# Designing a minibinder for a Bacillaceae ParB/Srx family N-terminal domain-containing protein

Target sequence: MKIEIDYSGWKFYDDIVREYGDYYYYDYGVNTVYVDDIIGLSYEGVLSQEKLDRLSKSIKENGYYFKRYQDLHLVLMPNGFYSVCSGGNHRPYLAKKLGIKKIKCAMEILIPKNILTEEQIKKCEDIDPVNTDHPYFRQLCEEYNLLPKQMRVNLNYTL

Starting binder sequence: MSERERKIEELADKIVDRVEELVEQGEISVDAGSFSFEARKILSRAGFKRDQLFEIRKEFRKASERVEFTEDNFREVLRKILKEFLERYME

Backbone model:
């Protein structure tokens, strides 16, 4: 069956994250996520029929795969849902259509600034901004319960 | 050179260097979306606001409509986008 482009039921990244105000990102690393928890694409119109057809054929012949960070990036929001922010939009789109339940991704965690104290914000902004995986951000995610939910199978591929 | 100009140059260079490192390691593709996201991660940590991050995302998309990012030109194109953004929004 040919998989057609239909954006109904999808939300888009900028609309989704607008409700959280200002925020930081934390580079969590590779993780496995439930496809049903992915609610957003990076923007309306991002999908290409040509790319869908190629990826669909590849998945049918070879199975779903994830080799590198650039294959799929997802942002985890505080409400427990994910959105594509950058590349890899065709993967979650096809995964839903094909009934794939779980997929691997490179995961980023969104940390709203408005839940942090002024002292915590100052500490974040004193860290060299290129250290996107600095342990302090992991500590904040733990403190404010922002980490991804534990998968039912604790054999997932978290780093 | 003023202190503000020095800070702008320094931050732009940090972002370009980080992006170049990720490309060389094969962690990201040479494309506007990947560069936009990596820049926005760093900019969010540098104190830039949500709406400013939306603006630079649009600037990367616009740039990709005019110039193809290549392994030979991406540092130059990326630096120009970042410096123009930082000149507008850095205090």
């Amino acid at each position: 069956m040919k998989i057609e482009i239909d954006y109904s039921g999808w939300k888009f990244y900028d609309d989704i994250v607008r409700e959280y105000g200002d925020y930081y990102y934390y580079d969590y690393g590779v993780n496995t996520v439930y496809v049903d928890d992915i609610i957003g694409l990076s923007y309306e119109g991002v999908l290409s029929q040509e790319k869908l057809d190629r990826l669909s054929k590849s998945i049918k012949e070879n199975g779903y795969y994830f080799k590198r960070y650039q294959d799929l990036h997802l942002v985890l929001m505080p409400n427990g849902f994910y959105s594509v922010c950058s590349g890899g939009n065709h993967r979650p789109y096809l995964a839903k259509k094909l009934g794939i339940k779980k997929i691997k991704c490179a995961m980023e965690i969104l940390i709203p600034k408005n839940i942090l104290t002024e002292e915590q914000i100052k500490k974040c902004e004193d860290i060299d901004p290129v250290n996107t995986d600095h342990p302090y951000f992991r500590q904040l995610c733990e403190e404010y319960n922002l980490l991804p939910k534990q998968m039912r199978v604790n054999l997932n591929y978290t780093l | 050179m003023s202190e503000r100009e020095r800070k702008i140059e320094e931050l732009a260079d940090k972002i370009v260097d980080r992006v170049e490192e990720l490309v060389e390691q094969g962690e990201i593709s040479v494309d506007a979306g990947s560069f936009s996201f990596e820049a926005r991660k760093i900019l969010s940590r540098a104190g830039f606001k949500r709406d400013q991050l939306f603006e630079i995302r649009k600037e990367f998309r616009k740039a990709s409509e005019r110039v193809e990012f290549t392994e030979d030109n991406f540092r130059e194109v990326l630096r120009k986008i970042l410096k123009e953004f930082l000149e507008r929004y850095m205090e």

All structures and outcomes here come from computation and have not been checked by measurement.

## Helix 3 and the binder's loops

What does R50S do in helix 3 of the starting binder?

Result: Predicted binding is essentially unchanged, so the starting design remains the current lead. Ser50 gives up arginine's contacts with target Arg18, including a close approach of like charges. It still rests against target Tyr23 and adds hydrogen bonds to Gly21 and Asp22, so gains may offset losses.

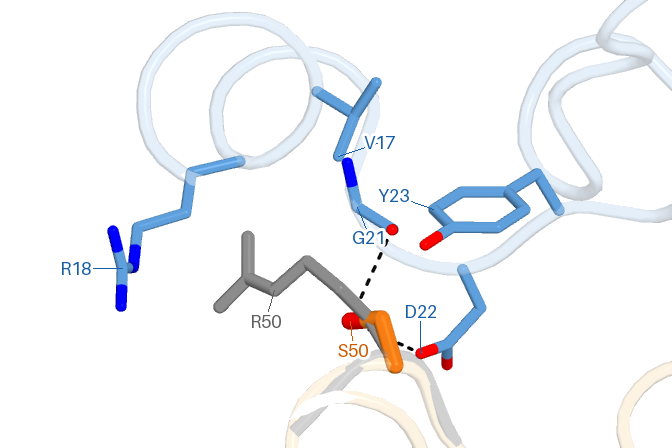
R50S beside target Arg18, Gly21, Asp22 and Tyr23, with the old side chain gray, the new one orange and target residues blue. Here and below, any dashes link polar atoms that lie close in one sampled model; a bond that most other predictions lack is treated as absent in the text.

How does the charge reversal E27K, in the loop before helix 2, fare?

Result: The variant is expected to be a stronger binder and becomes the current lead. Glu27 only grazes target Gln70, and Lys27 only grazes Arg68 and Gln70, so direct contacts do not explain the gain. Farther along, binder Arg40 gains hydrogen bonds to target Tyr25 and the Cys85 backbone, suggesting an indirect effect.

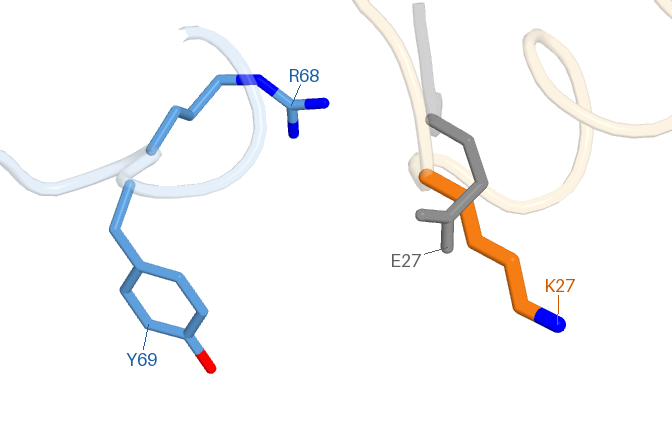
E27K with target Arg68 and Tyr69.

What follows from S44L+R57H, in helices 2 and 3?

Result: The predicted effect is strongly negative. Arg57 forms a salt bridge with target Asp14 and hydrogen bonds to the backbones of Ser42 and Cys85, whereas the shorter, mostly neutral histidine scarcely reaches Asp14. Leu44 trades serine's hydrogen bond to the target Tyr25 backbone for packing against Tyr23 and Tyr25. Either mutation could be responsible.

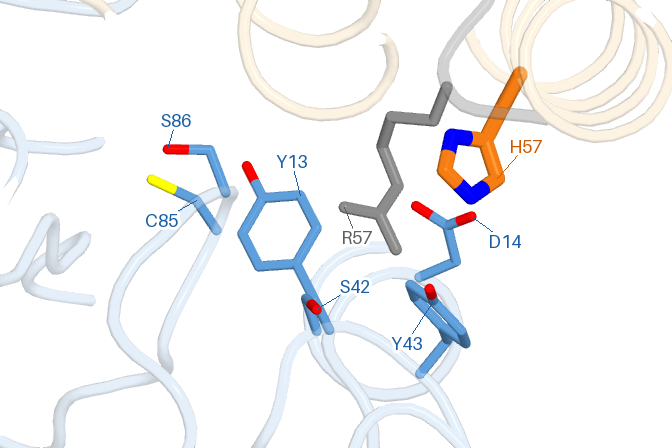
R57H with target Asp14, Ser42, Cys85 and their neighbors.

What about F48W+F54M, in helix 3 and the loop before it?

Result: The variant underperforms the current lead in silico. Both aromatic side chains at binder position 48 merely brush target Lys113. Met54 keeps phenylalanine's contacts with target Asp14 and Arg18 but loses Val17. These small differences do not establish a cause.

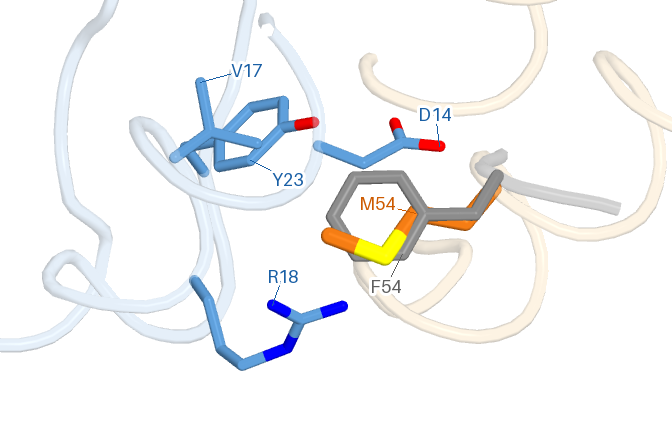
F54M with target Asp14, Val17, Arg18 and Tyr23.

## Helix 2 and its neighbors

What happens with R45N+F48W, in helix 2 and the loop after it?

Result: The pair is predicted to stabilize the complex, and this variant becomes the current lead. Asn45 keeps arginine's packing against target Tyr24 and Pro129, loses Phe137, and moves its hydrogen bond from the Asn131 backbone to that of Tyr25. A short amide may suit the exposed edge of this strand. Trp48 makes no consistent target contact, though a contribution from it cannot be excluded.

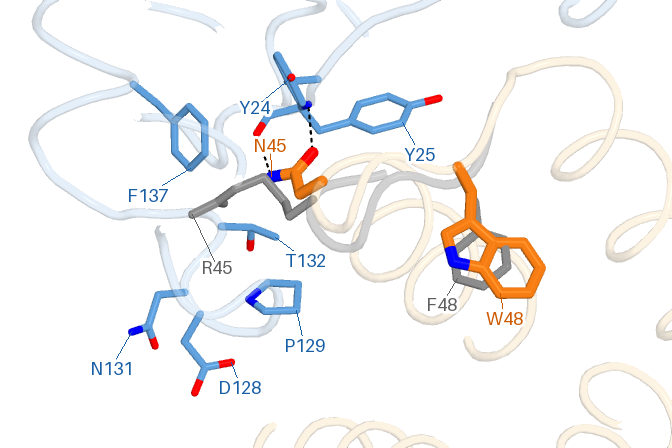
R45N+F48W with target Tyr24, Tyr25, Pro129, Asn131 and Phe137.

Does shortening a helix 2 side chain with I42A matter?

Result: The predicted effect is neutral. Like isoleucine, Ala42 lies against target Pro129 and Val130, so a methyl group appears sufficient for this nonpolar patch.

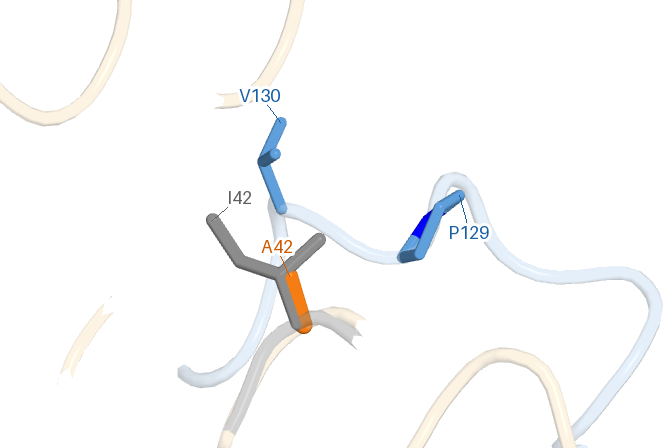
I42A with target Pro129 and Val130.

How does K14R+R57K, exchanging basic residues in helices 1 and 3, compare?

Result: The variant matches the current lead in silico. Arg14 preserves the salt bridge to target Asp128 but no longer packs against Val130. Lys57 keeps the salt bridge to target Asp14 and hydrogen bonding to Ser42, while losing the bond to Cys85. Retaining both charge pairs may be what matters.

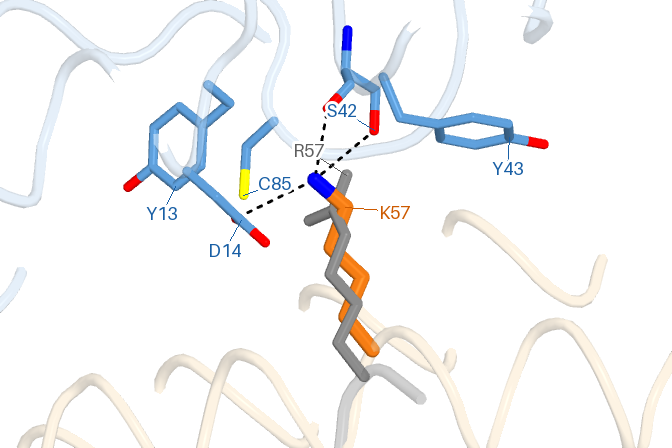
R57K with target Asp14, Ser42 and Cys85.

What is the effect of R40N+I42V, both in helix 2?

Result: Predicted binding stays about the same. In the current lead, Arg40 only skims the target, and Asn40 adds a hydrogen bond to target Tyr25 without evident benefit. Val42 covers target Pro129 and Val130, just as isoleucine and alanine do.

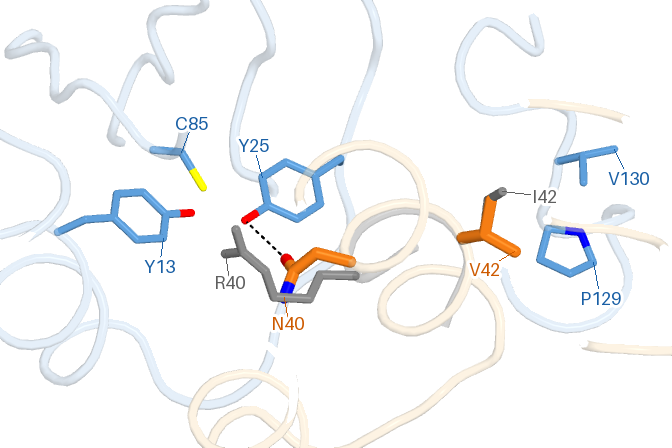
R40N+I42V with target Tyr25, Pro129 and Val130.

What does R50Q change in helix 3?

Result: The variant is expected to bind about as well as the current lead. Gln50 loses contact with target Arg18, stays against Gly21 and Tyr23, and gains a hydrogen bond to Tyr23. As with serine, the main-chain hydrogen bond to target Asp22 survives, since it needs no particular side chain.

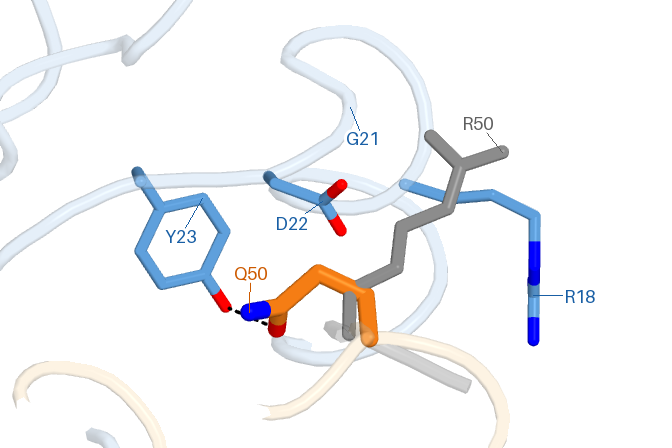
R50Q with target Arg18, Gly21, Asp22 and Tyr23.

How does the binder respond to K14F+F37M+R40N+N45I, across helices 1 and 2?

Result: Predicted binding is weaker. Phe14 cannot form the salt bridge with target Asp128. Met37 retains target Tyr25, Cys85 and Glu108 but loses His73, Val75 and Ser86, which the phenylalanine ring also covers. Ile45 finds new packing around target Phe137 but drops the hydrogen bond to the Tyr25 backbone, while Asn40 hardly engages. Any of these losses could contribute.

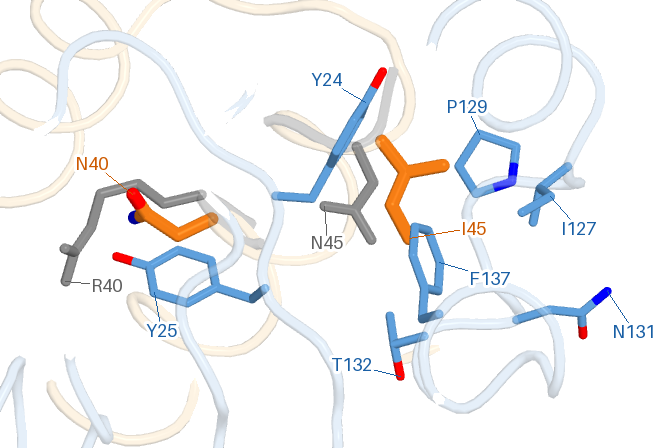
R40N and N45I with target Tyr25, Pro129, Thr132 and Phe137.

What happens when K41Q removes a charge from helix 2?

Result: The mutation is predicted to destabilize the complex. Gln41 still packs against target Tyr25 and Glu108, but lysine's salt bridges to Asp27 and Glu108 disappear. Because this is the only mutation, it is good evidence that this acidic pair favors a positive partner.

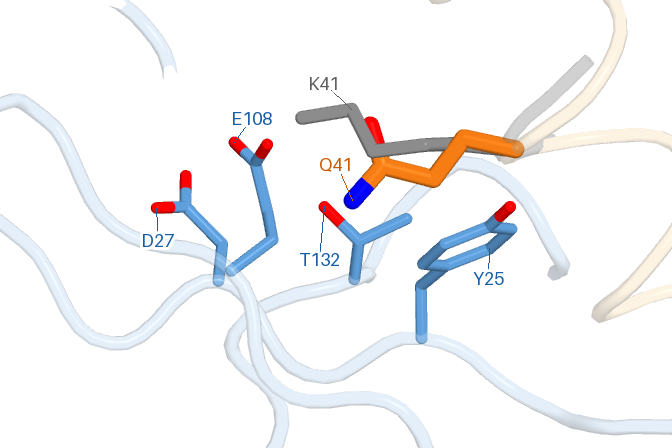
K41Q with target Tyr25, Asp27, Glu108 and Thr132.

How does R40Q+N45Y fare in the same helix?

Result: The variant is expected to be a weaker binder. Gln40 remains peripheral. Tyr45 keeps a hydrogen bond to the target Tyr25 backbone and adds packing against Tyr25, Thr132 and Phe137, yet neighboring binder Ser44 loses its hydrogen bond to the target Tyr23 backbone. The large ring may disturb how the helix sits, despite touching more of the target.

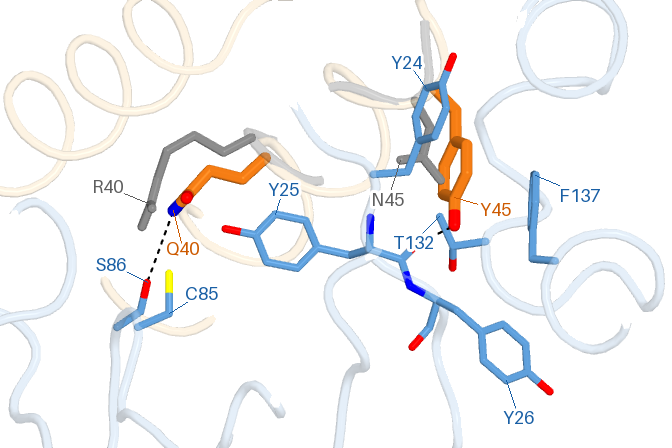
R40Q+N45Y with target Tyr24, Tyr25, Thr132 and Phe137.

## The combined face of helices 2 and 3

What comes of G33E+S34H+S44A+F54L, spread over both helices?

Result: The variant outperforms the current lead in silico and replaces it. Binder positions 33 and 34 previously only brushed target Ser86. Now Glu33 packs against it and hydrogen bonds to it through the main chain, while His34 bonds to Ser86 and contacts target Asp71 and Gly87.

Ala44 gives up serine's hydrogen bond but stays against target Tyr25, and Leu54 keeps phenylalanine's contacts with Asp14, Val17 and Arg18. Better coverage of the Ser86 loop is a plausible explanation, but no single mutation can be credited.

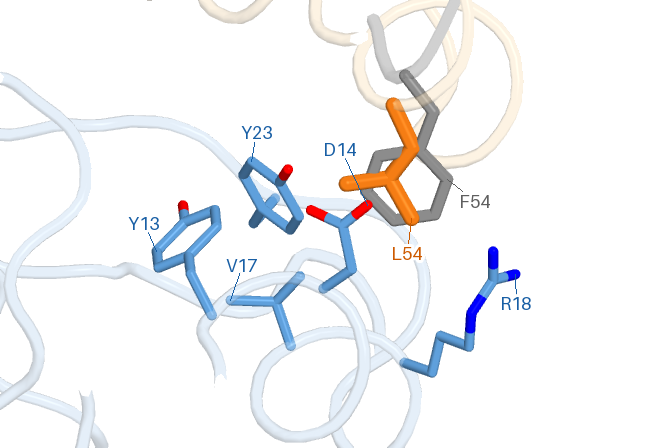
F54L with target Asp14, Val17 and Arg18.

What does E33D+A44R+N45Q+R57Y do to these helices?

Result: Predicted binding is much weaker. Tyr57 contacts target Tyr43 but abandons arginine's salt bridge and hydrogen bonds. Asp33 loses the main-chain bond to target Ser86, Arg44 shifts from Tyr25 to Tyr23, and Gln45 bonds to the backbone of Cys124 instead of Tyr25. As in S44L+R57H, a larger residue 44 accompanies loss of the charge at 57, so their effects cannot be separated.

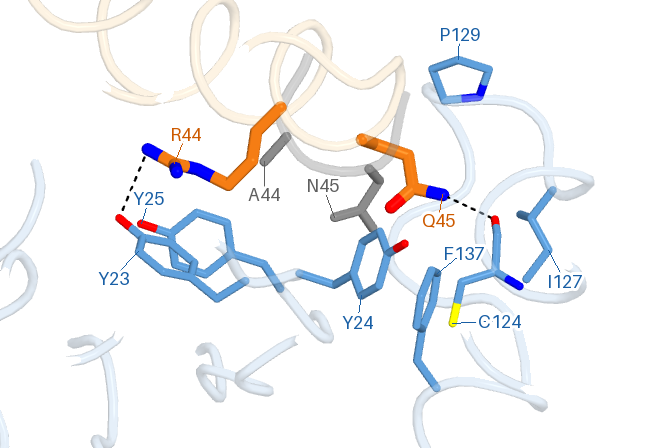
A44R and N45Q with target Tyr23, Tyr24, Tyr25 and Cys124.

What is the effect of L54Y alone, in helix 3?

Result: No appreciable change in binding is predicted. Tyr54 retains only target Asp14, losing leucine's contacts with Val17 and Arg18. These therefore seem dispensable, which cautions against blaming the earlier F48W+F54M outcome on the lost Val17 contact.

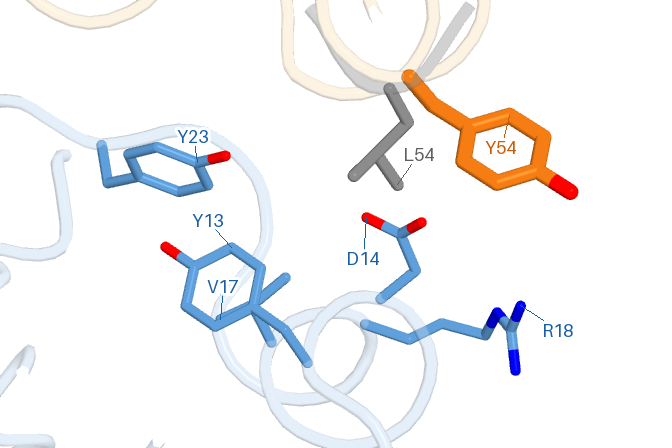
L54Y with target Asp14, Val17 and Arg18.

How do R50Q+R57K behave together in helix 3?

Result: The variant is level with the current lead in silico. Gln50 keeps arginine's packing partners and hydrogen bonds to the backbones of target Val17 and Gly21 instead of Arg18. Lys57 again holds target Asp14 and Ser42 while releasing Cys85, supporting the idea that either basic residue serves.

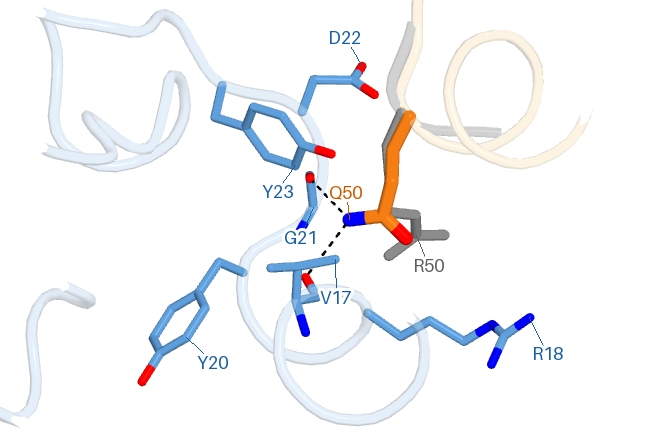
R50Q with target Val17, Arg18, Gly21, Asp22 and Tyr23.

What happens with K41Y+A44Y+G47D+L53F, running from helix 2 into helix 3?

Result: The predicted effect is strongly negative. The model cannot place this binder reliably, so its new contacts are unknown. In the current lead, Lys41 pairs with target Asp27 and Glu108, Ala44 touches Tyr25, the Gly47 main chain bonds to Lys113, and Leu53 rests on Tyr23. Losing the lysine's charge and adding bulk may both hurt.

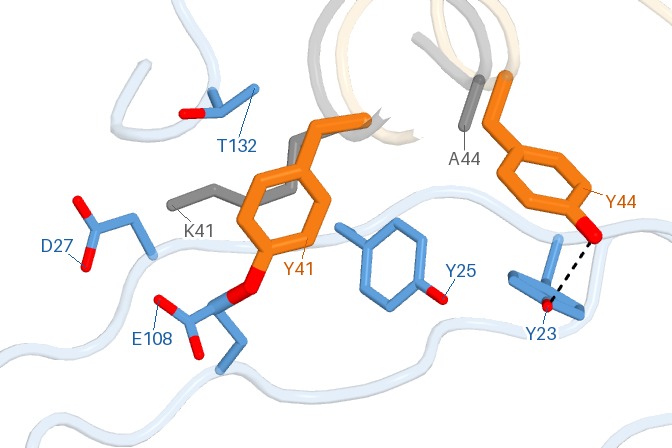
K41Y and A44Y with target Tyr23, Tyr25, Asp27 and Glu108.

## What the target wants from a binder

The best design carries E27K+G33E+S34H+S44A+R45N+F48W+F54L. It is expected to be a much stronger binder than the starting design, and its interface is modelled with confidence.

Final binder sequence: MSERERKIEELADKIVDRVEELVEQGKISVDAEHFSFEARKILANAGWKRDQLLEIRKEFRKASERVEFTEDNFREVLRKILKEFLERYME

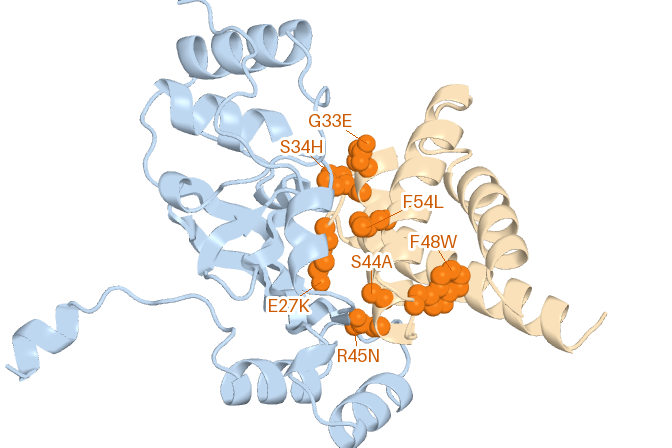
The final complex, with the target pale blue, the binder pale orange and side chains that differ from the start shown as orange spheres.

The predictions favor positive charges facing the target's acidic residues. The clearest case is binder Lys41, opposite target Asp27 and Glu108. Arginine or lysine also appears to suit binder position 57, opposite target Asp14, and position 14, opposite Asp128, although these charges are only ever removed alongside other mutations.

In helix 2, the favored design keeps Phe37 spread across target Tyr25, His73, Val75 and Cys85. It places Glu33 and His34 at the Ser86 loop, and a small residue 44 and Asn45 along the Tyr25 strand. Lys27 is preferred to glutamate, for reasons that remain unclear.

Other binder positions look permissive: 42 accepts alanine, valine or isoleucine, 50 accepts serine, glutamine or arginine, and 54 accepts tyrosine in place of leucine. The predictions argue against neutralizing position 41 and, less directly, against neutralizing 57, enlarging 44, or replacing Asn45 with isoleucine, tyrosine or glutamine.